Editing a nanobody against a mycobacterial hydrolase

The site on gamma-glutamyl-hercynylcysteine sulfoxide hydrolase from Mycobacterium tuberculosis mixes charged, aromatic and small nonpolar residues across helices and loops. A binder must cover greasy surface without stranding polar groups away from water. All structures and binding outcomes here come from computed models of the complex, not from measurement.

Target: MCRHLGWLGAQVAVSSLVLDPPQGLRVQSYAPRRQKHGLMNADGWGVGFFDGAIPRRWRSAAPLWGDTSFHSVAPALRSHCILAAVRSATVGMPIEVSATPPFTDGHWLLAHNGVVDRAVLPAGPAAESVCDSAILAATIFAHGLDALGDTIVKVGAADPNARLNILAANGSRLIATTWGDTLSILRRADGVVLASEPYDDDSGWGDVPDRHLVEVTQKGVTLTALDRAKGPR

Starting nanobody: ELQLVESGGGLVQAGGSLTVSCAASGFTFSNSLDHWSRQAPGKERELVATIDSFDFRVYADTVKGRFTISRDNAKNTLYLQMNSLKPEDTAMYYCARSVYSGKLRDYWGQGTQVTVSG

The two are predicted to dock like this:
């Protein structure tokens, strides 16, 4: 489980999204406002960012809220596309850098907020860790991000207790799902934020309904319902 | 081993002020997260205020503008200044410190009672 945040827009400092907001991911690492399961996200943090189309990652298995190196570097670390997360490990999962979001396939960055039974996931795709979120990420990457909606519906059908909030970024797109946890959108003049919960009290924050797919591009934001009654198609 | 001891609780009239303190003894860790929580009878424990190692402070909505968390690192002491007290603030007040040293550990005090009459 985690709190995650995605940015697509103008070049901004990582600190402006993670540290500077009054309820940013640093605060969400110890005092999240909308988290339904667990009280802290202190089992690691990660920042993924894009240098053009190239994903870069900076991750730690320690709590974000006390990381002096992060506080020093984050103001100087700028990108047009950022995916950041703070982790709360599921009981029995390893606490280590390889289990810390974002995960990557070399083109996409991906974070998972929730829980899934590893037994419903395929054994074949190579994962960065044995934790459920890393195996889920490998499953999603193997099917491709254009199939994210279909993959989440199938995994949710196989594990009815799963929470499958996904956030993924490739440098020009953000794609997210809601499946058992919260997601909010803020449209700024300089870009779009997707976040597990609002990082401030701006009246422009809007909530994404459960069981939806969200896509952000330069063309704007689209929402698609996922778990509808089956019709033709 | 880190030990936390609260003091300064008591009975106070509505609209009054009170400061509670938390003395820490034992090992001192950098990069700690310090906080106050409270528990009223029959209620779950709730977070009241936090202060991180960068002095960034967060308050519960129910106490914003009335309560102030502070820390004296030289005395290894955490404070909660409570102003404009209401009967709803009546609770056992706990200080806590979360410390990371290869593993996350939480330390809690035994609590100090604050009772607001009127």
């Amino acid at each position: 489980m985690c709190r995650h945040l995605g940015w697509l827009g103008a070049q901004v400092a990582v600190s402006s999204l993670v540290l500077d907001p009054p309820q940013g991911l640093r605060v969400q690492s110890y005092a999240p406002r909308r988290q339904k399961h667990g009280l802290m996200n202190a089992d690691g943090w990660g920042v993924g960012f894009f240098d053009g189309a190239i994903p870069r990652r900076w991750r730690s298995a320690a709590p974000l809220w006390g990381d002096t190196s992060f506080h020093s570097v984050a103001p100087a670390l700028r990108s047009h596309c950022i995916l950041a997360a703070v982790r709360s490990a599921t009981v029995g999962m390893p606490i280590e850098v390889s289990a810390t979001p974002p995960f990557t396939d070399g083109h996409w960055l991906l974070a998972h907020n929730g829980v899934v039974d590893r037994a419903v996931l395929p054994a074949g795709p190579a994962a960065e860790s044995v934790c459920d979120s890393a195996i889920l990420a490998a499953t999603i990457f193997a099917h491709g991000l254009d199939a994210l909606g279909d993959t989440i519906v199938k995994v949710g059908a196989a594990d009815p207790n799963a929470r499958l909030n996904i956030l993924a970024a490739n440098g020009s797109r953000l794609i997210a799902t809601t499946w058992g946890d919260t997601l909010s959108i803020l449209r700024r003049a300089d870009g779009v934020v997707l976040a597990s919960e609002p990082y401030d009290d701006d009246s422009g924050w809007g909530d994404v309904p459960d069981r939806h797919l969200v896509e952000v591009t330069q063309k704007g934001v689209t929402l698609t319902a996922l778990d509808r009654a089956k019709g033709p198609r | 081993e880190l030990q936390l001891v609260e003091s300064g609780g008591g009975l106070v009239q509505a609209g009054g002020s009170l400061t509670v303190s938390c003395a820490a003894s034992g090992f001192t860790f950098s990069n700690s997260l310090d906080h106050w929580s409270r528990q009223a009878p029959g209620k779950e424990r709730e977070l009241v205020a936090t202060i991180d190692s960068f002095d960034f402070r967060v308050y519960a909505d129910t106490v914003k503008g009335r309560f102030t968390i502070s820390r004296d690192n030289a005395k290894n002491t955490l404070y909660l200044q409570m102003n404009s007290l209401k009967p709803e603030d009546t609770a056992m007040y706990y200080c806590a410190r979360s410390v990371y040293s290869g593993k996350l550990r939480d330390y809690w005090g035994q609590g100090t009672q604050v009772t607001v009459s009127g």

Numbering is sequential along each chain, not an antibody scheme. Edited residues are the binder's, and the residues they touch are the target's. The starting design, the first running best, has no reliable placement on the target, so its contacts are unknown.

Step 1 puts methionine in place of Ser32 and isoleucine in place of Leu33, both in CDR1, and isoleucine in place of Phe56 in CDR2. Predicted binding is essentially unchanged, the placement stays uncertain, and the edits are dropped.

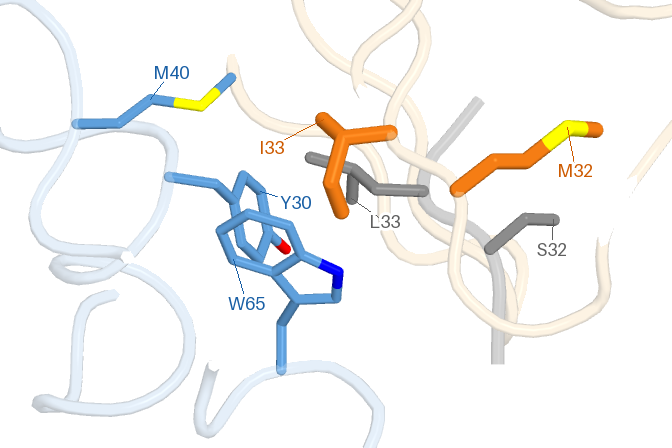
Binder Met32 and Ile33 near target Tyr30, Met40 and Trp65, with old side chains gray, new ones orange and target residues blue. These views use one predicted model apiece and draw its polar contacts as dashes; the text counts only contacts that most of the models share.

Step 2 tries aspartate in place of Asn31 (CDR1), isoleucine in place of Asp52 (CDR2) and valine in place of Phe56. The variant is predicted to bind worse, with no dependable contacts to explain why.

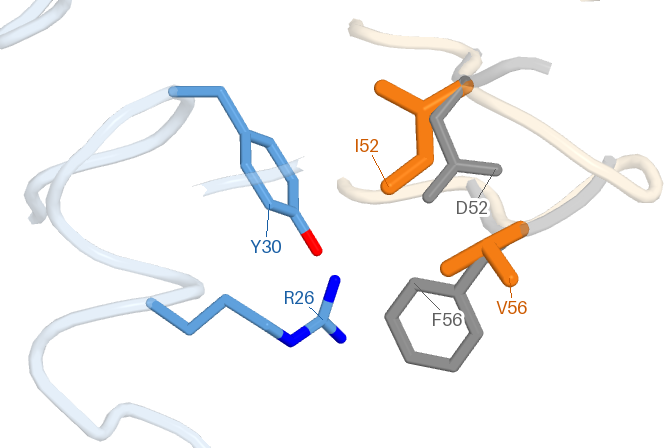
Binder Ile52 and Val56 near target Arg26 and Tyr30, with the old binder overlaid on the new pose.

Step 3 sets aspartate in place of Thr50 and tyrosine in place of Val58, both in CDR2. The pair is computed to be unfavorable, and the placement remains unresolved.

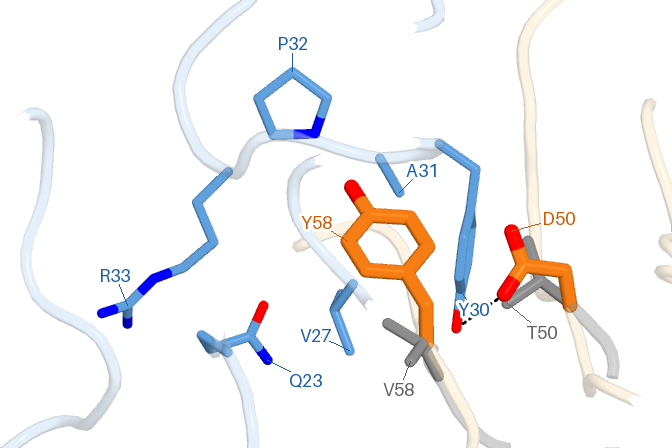
Binder Asp50 and Tyr58 near target Val27, Tyr30 and Arg33.

Step 4 puts glutamate in place of Asp52, serine in place of Phe54 and lysine in place of Arg57, all in CDR2. This design is expected to be a far stronger binder and becomes the running best. In the now defined complex, Glu52 forms a salt bridge with Arg26 and both hydrogen-bonds to and rests against Tyr30. Ser54 grazes Arg26, and Lys57 has no lasting contact. Glutamate's extra methylene probably lets the carboxylate reach both partners, though the edits are not separated.

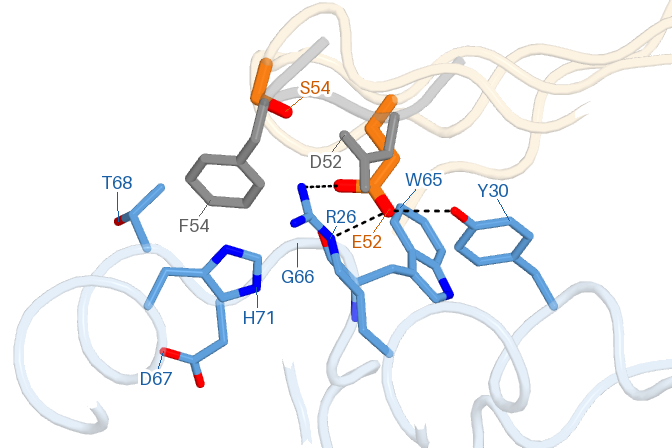
Binder Glu52 and Ser54 near target Arg26, Tyr30 and Trp65.

Step 5 tries leucine in place of Ser54, which grazes Arg26; tyrosine in place of Phe56, which lies against Arg26 and Val27; and threonine in place of Val58, which touches Val27 and Tyr30. The set is predicted to impair binding. Leu54 meets His71, the other two keep their partners, and Tyr56 adds a hydrogen bond to the Pro22 backbone. Burying new hydroxyls may cost more than that bond returns.

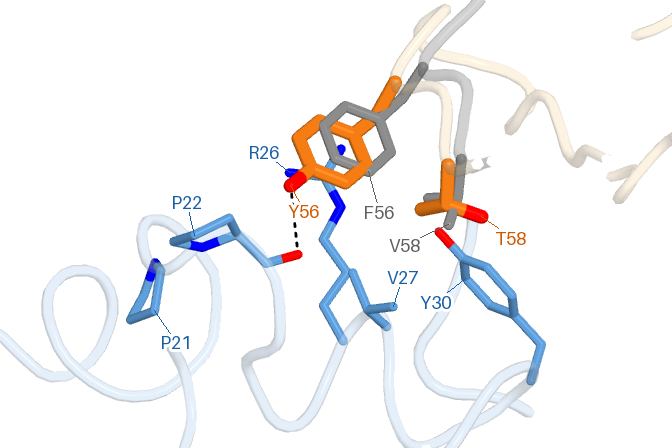
Binder Tyr56 and Thr58 near target Pro22, Arg26, Val27 and Tyr30.

Step 6 places aspartate in place of Glu52, the partner of Arg26 and Tyr30, and tyrosine in place of Phe56, beside Arg26 and Val27. The variant is predicted to bind far more weakly and loses its defined placement. Since Tyr56 allows a placement in step 5, the shorter acid is the likelier cause.

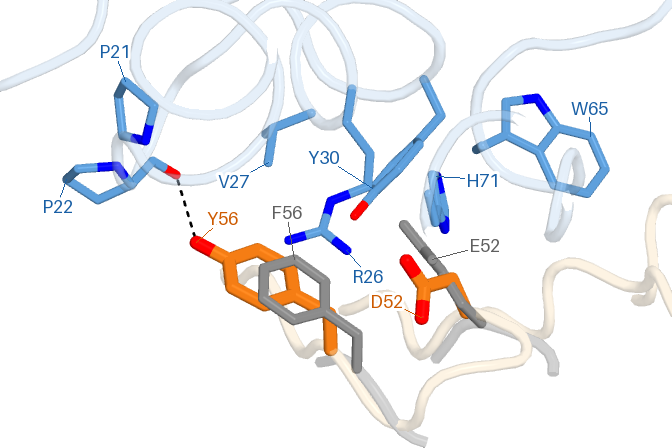
Binder Asp52 and Tyr56 near target Arg26, Val27 and Tyr30.

Step 7 brings tryptophan in place of Ser32, aspartate in place of Ser54 and valine in place of Ser98 (CDR3). These serines only brush the target: the first at Trp65, the second at Arg26, the third at Met40 and Trp65. Computed binding is about level, and the running best stands. Asp54 gains a salt bridge to Arg26 and Val98 settles against Met40 and Trp65, while Trp32 still only skims Trp65. The added contacts bring no evident benefit.

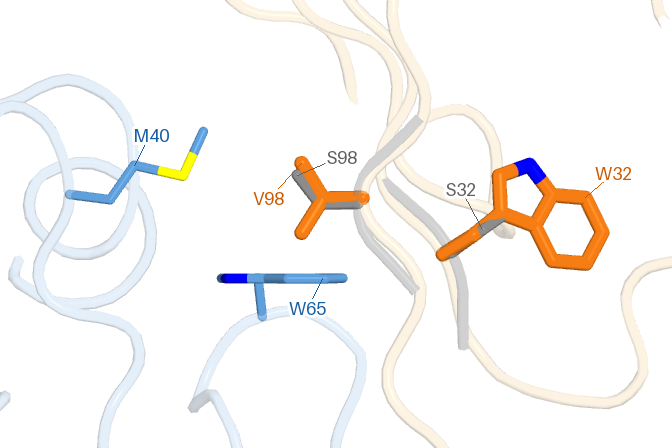
Binder Trp32 and Val98 near target Met40 and Trp65.

Step 8 combines tyrosine in place of Phe29, a CDR1 residue without stable contacts, with both edits of step 6, beside Arg26, Val27 and Tyr30. A much weaker binder is expected. The placement dissolves again, plausibly because Asp52 lacks reach.

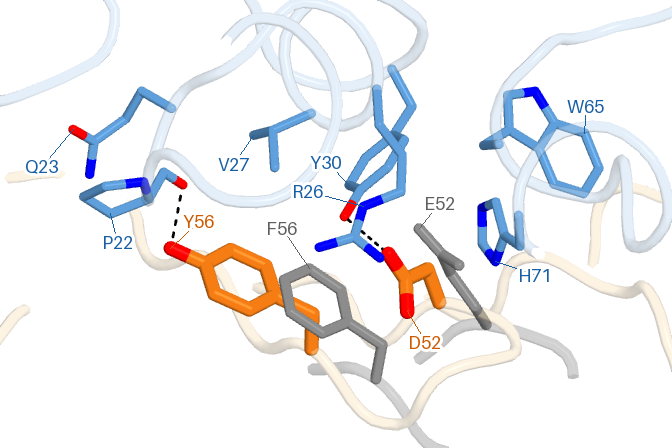
Binder Asp52 and Tyr56 near target Gln23, Arg26 and Tyr30.

Step 9 tries tryptophan in place of Glu52 and glutamate in place of Phe56, both neighbors of Arg26, with methionine in place of Leu104, which touches Trp65 from CDR3. These edits are computed to be highly unfavorable. No reliable complex emerges, and losing the Glu52 salt bridge may contribute.

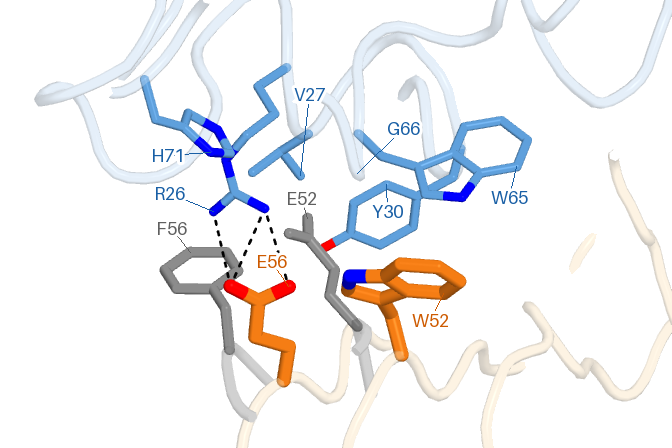
Binder Trp52 and Glu56 near target Arg26, Val27 and Tyr30.

Step 10 puts glutamate in place of Ser32, which skims Trp65; leucine in place of Phe56, on Arg26 and Val27; and valine in place of Leu104, on Trp65. The design is predicted to bind slightly better and becomes the running best. Glu32 remains peripheral and Leu56 keeps only Arg26, while Val104 touches Ala42, Pro63 and Trp65. The compact valine may fit this nonpolar patch more closely.

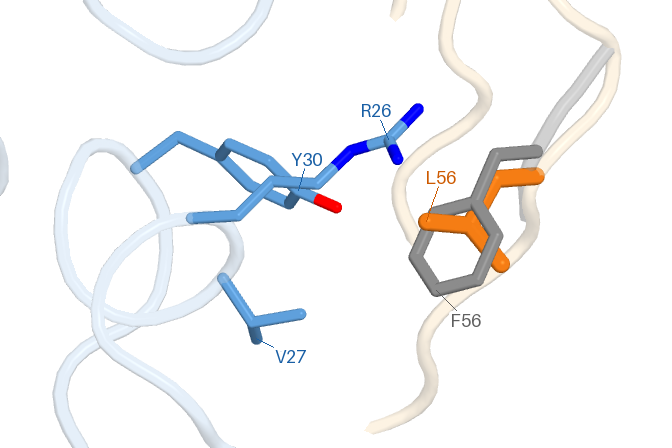
Leucine in place of binder Phe56, near target Arg26, Val27 and Tyr30.

Step 11 sets glutamate in place of Leu56, on Arg26, and tyrosine in place of Ser98, which brushes Met40 and Trp65. The pair is predicted to impair binding greatly. Glu56 forms a salt bridge with Arg26 and Tyr98 meets Met40, but binder Glu52 no longer rests against Tyr30. A competing acid or the bulky ring may disturb that arrangement.

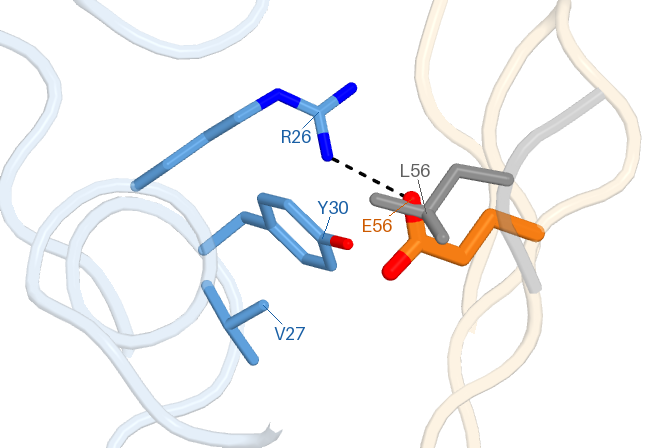
Glutamate in place of binder Leu56, near target Arg26, Val27 and Tyr30.

Step 12 puts tyrosine in place of both Asn31 and Glu32, and valine in place of Glu52. Asn31 hydrogen-bonds to Trp65 through its own backbone and also to the Gly66 backbone, Glu32 skims Trp65, and Glu52 holds Arg26 and Tyr30. The variant is predicted to bind far worse. Its placement is undefined, probably because polar anchors go from two loops at once.

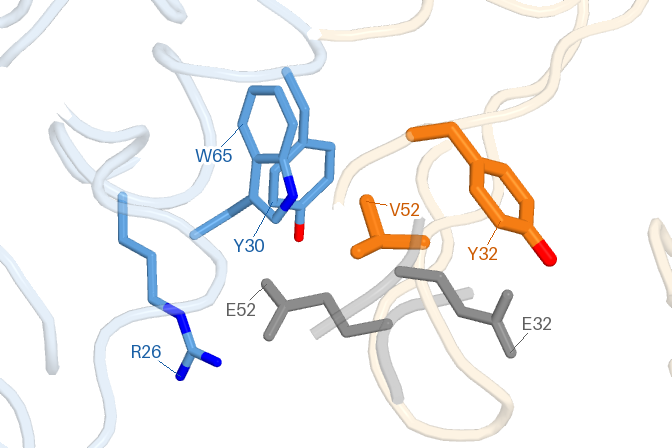
Binder Tyr32 and Val52 near target Arg26, Tyr30 and Trp65.

Step 13 tries phenylalanine in place of Asn31, on Trp65 and Gly66; aspartate in place of Glu52, on Arg26 and Tyr30; and threonine in place of Asp106, a CDR3 residue with no persistent contact. A weaker binder is expected. Phe31 spreads over Ala62, Pro63, Gly66 and Asp67, keeping the Trp65 hydrogen bond but losing the one to Gly66. Asp52 merely rests on Tyr30. Broader packing seemingly does not repay the lost polar bonds.

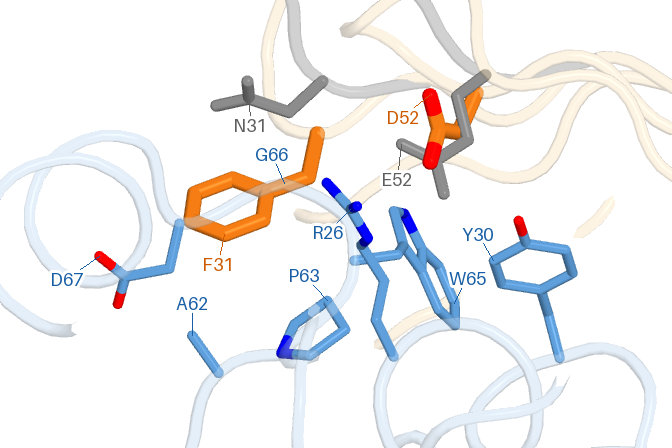
Binder Phe31 and Asp52 near target Arg26, Tyr30, Trp65 and Gly66.

Step 14 brings leucine in place of His35, which touches Met40 from CDR1, and phenylalanine in place of Leu56, on Arg26. The result is computed to be unfavorable. Phe56 regains Val27, but Leu35 holds no steady contact, so losing Met40 may be part of the cost.

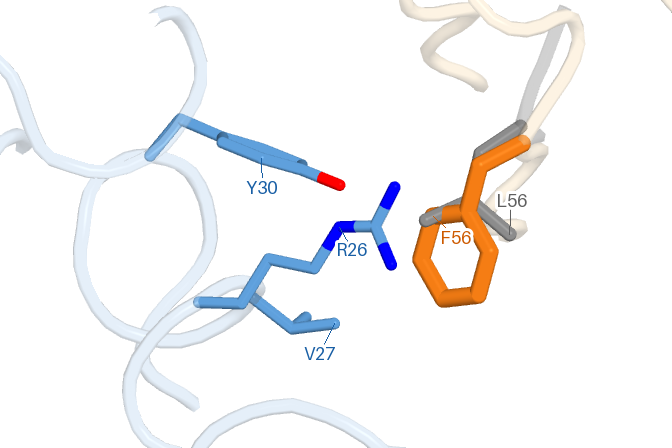
Phenylalanine in place of binder Leu56, near target Arg26, Val27 and Tyr30.

Step 15 puts valine in place of Leu33, on Tyr30 and Trp65; isoleucine in place of Thr50, on Tyr30; and glutamine in place of Leu56, on Arg26. This design is predicted to bind much more weakly, and no trustworthy placement remains. Reshaping two neighbors of target Tyr30 may spoil the fit around its ring.

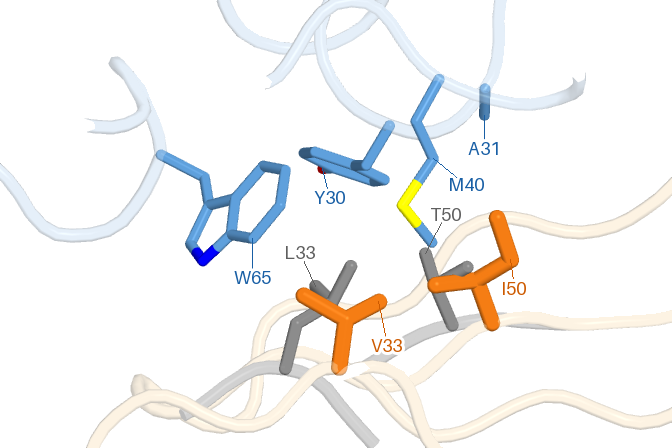
Binder Val33 and Ile50 near target Tyr30, Met40 and Trp65.

Step 16 tries valine in place of Asn31, bonded to Trp65 and Gly66, and tyrosine in place of Leu56, on Arg26. Together they are predicted to impair binding. Tyr56 covers Arg26 and Val27, but Val31 only grazes Trp65 and Gly66, and binder Val104 loses Pro63. The missing hydrogen bonds are a likely reason.

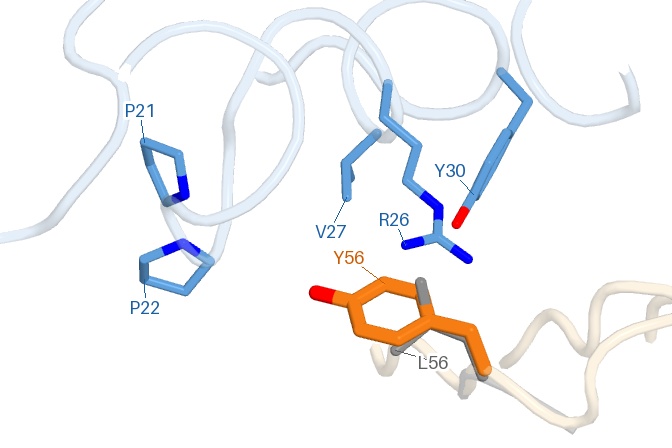
Tyrosine in place of binder Leu56, near target Pro22, Arg26 and Val27.

Step 17 puts threonine in place of both Ser53 (CDR2) and Asp106, neither of which steadily touches the target. The design is predicted to bind more tightly, and both edits are kept. Neither threonine makes a lasting contact either, so the contacts do not explain the gain.

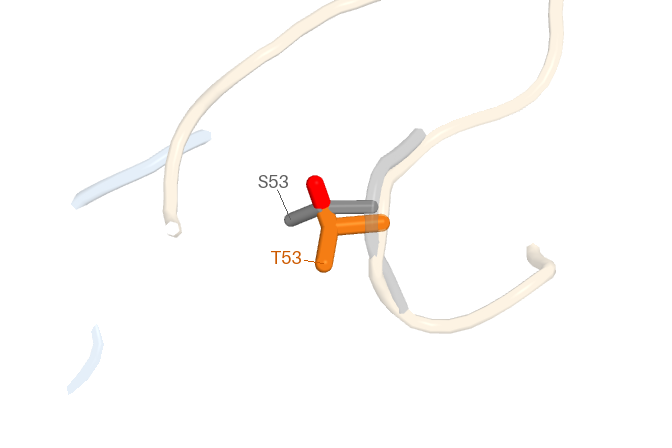
Threonine in place of binder Ser53, with no target residue close enough to draw.

The overall best carries the edits of steps 4, 10 and 17. It is expected to be a far stronger binder than the start, with an interface modelled at moderate confidence.

Final nanobody: ELQLVESGGGLVQAGGSLTVSCAASGFTFSNELDHWSRQAPGKERELVATIETSDLKVYADTVKGRFTISRDNAKNTLYLQMNSLKPEDTAMYYCARSVYSGKVRTYWGQGTQVTVSG

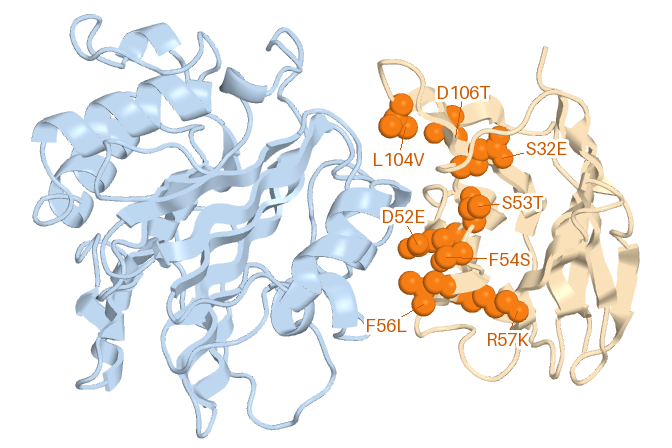
The whole final complex, target pale blue and binder pale orange, with side chains that differ from the start as orange spheres.

The predictions favor a binder built around target Arg26, Tyr30 and Trp65. The clearest preference is glutamate at binder position 52, long enough to bond with both Arg26 and Tyr30. Around it, small polar Ser54 hydrogen-bonds to Arg26 in the final model, aliphatic Leu56 lies along Arg26, Thr50 and Val58 flank Tyr30, and framework Leu47 touches Ala31. Binder Leu33 spans Tyr30 and Trp65, polar Asn31 meets Trp65 and Gly66, and Tyr100 and compact Val104 cover the nonpolar patch around Pro63.

Because the edits come in groups, the cautions are inferences. The models disfavor shortening or removing the acid at binder position 52, hydrophobic replacements at 31, glutamate, glutamine or tyrosine at 56, and reshaping the residues around target Tyr30. Extra contacts alone are no reason to expect tighter binding, especially when existing polar bonds are lost.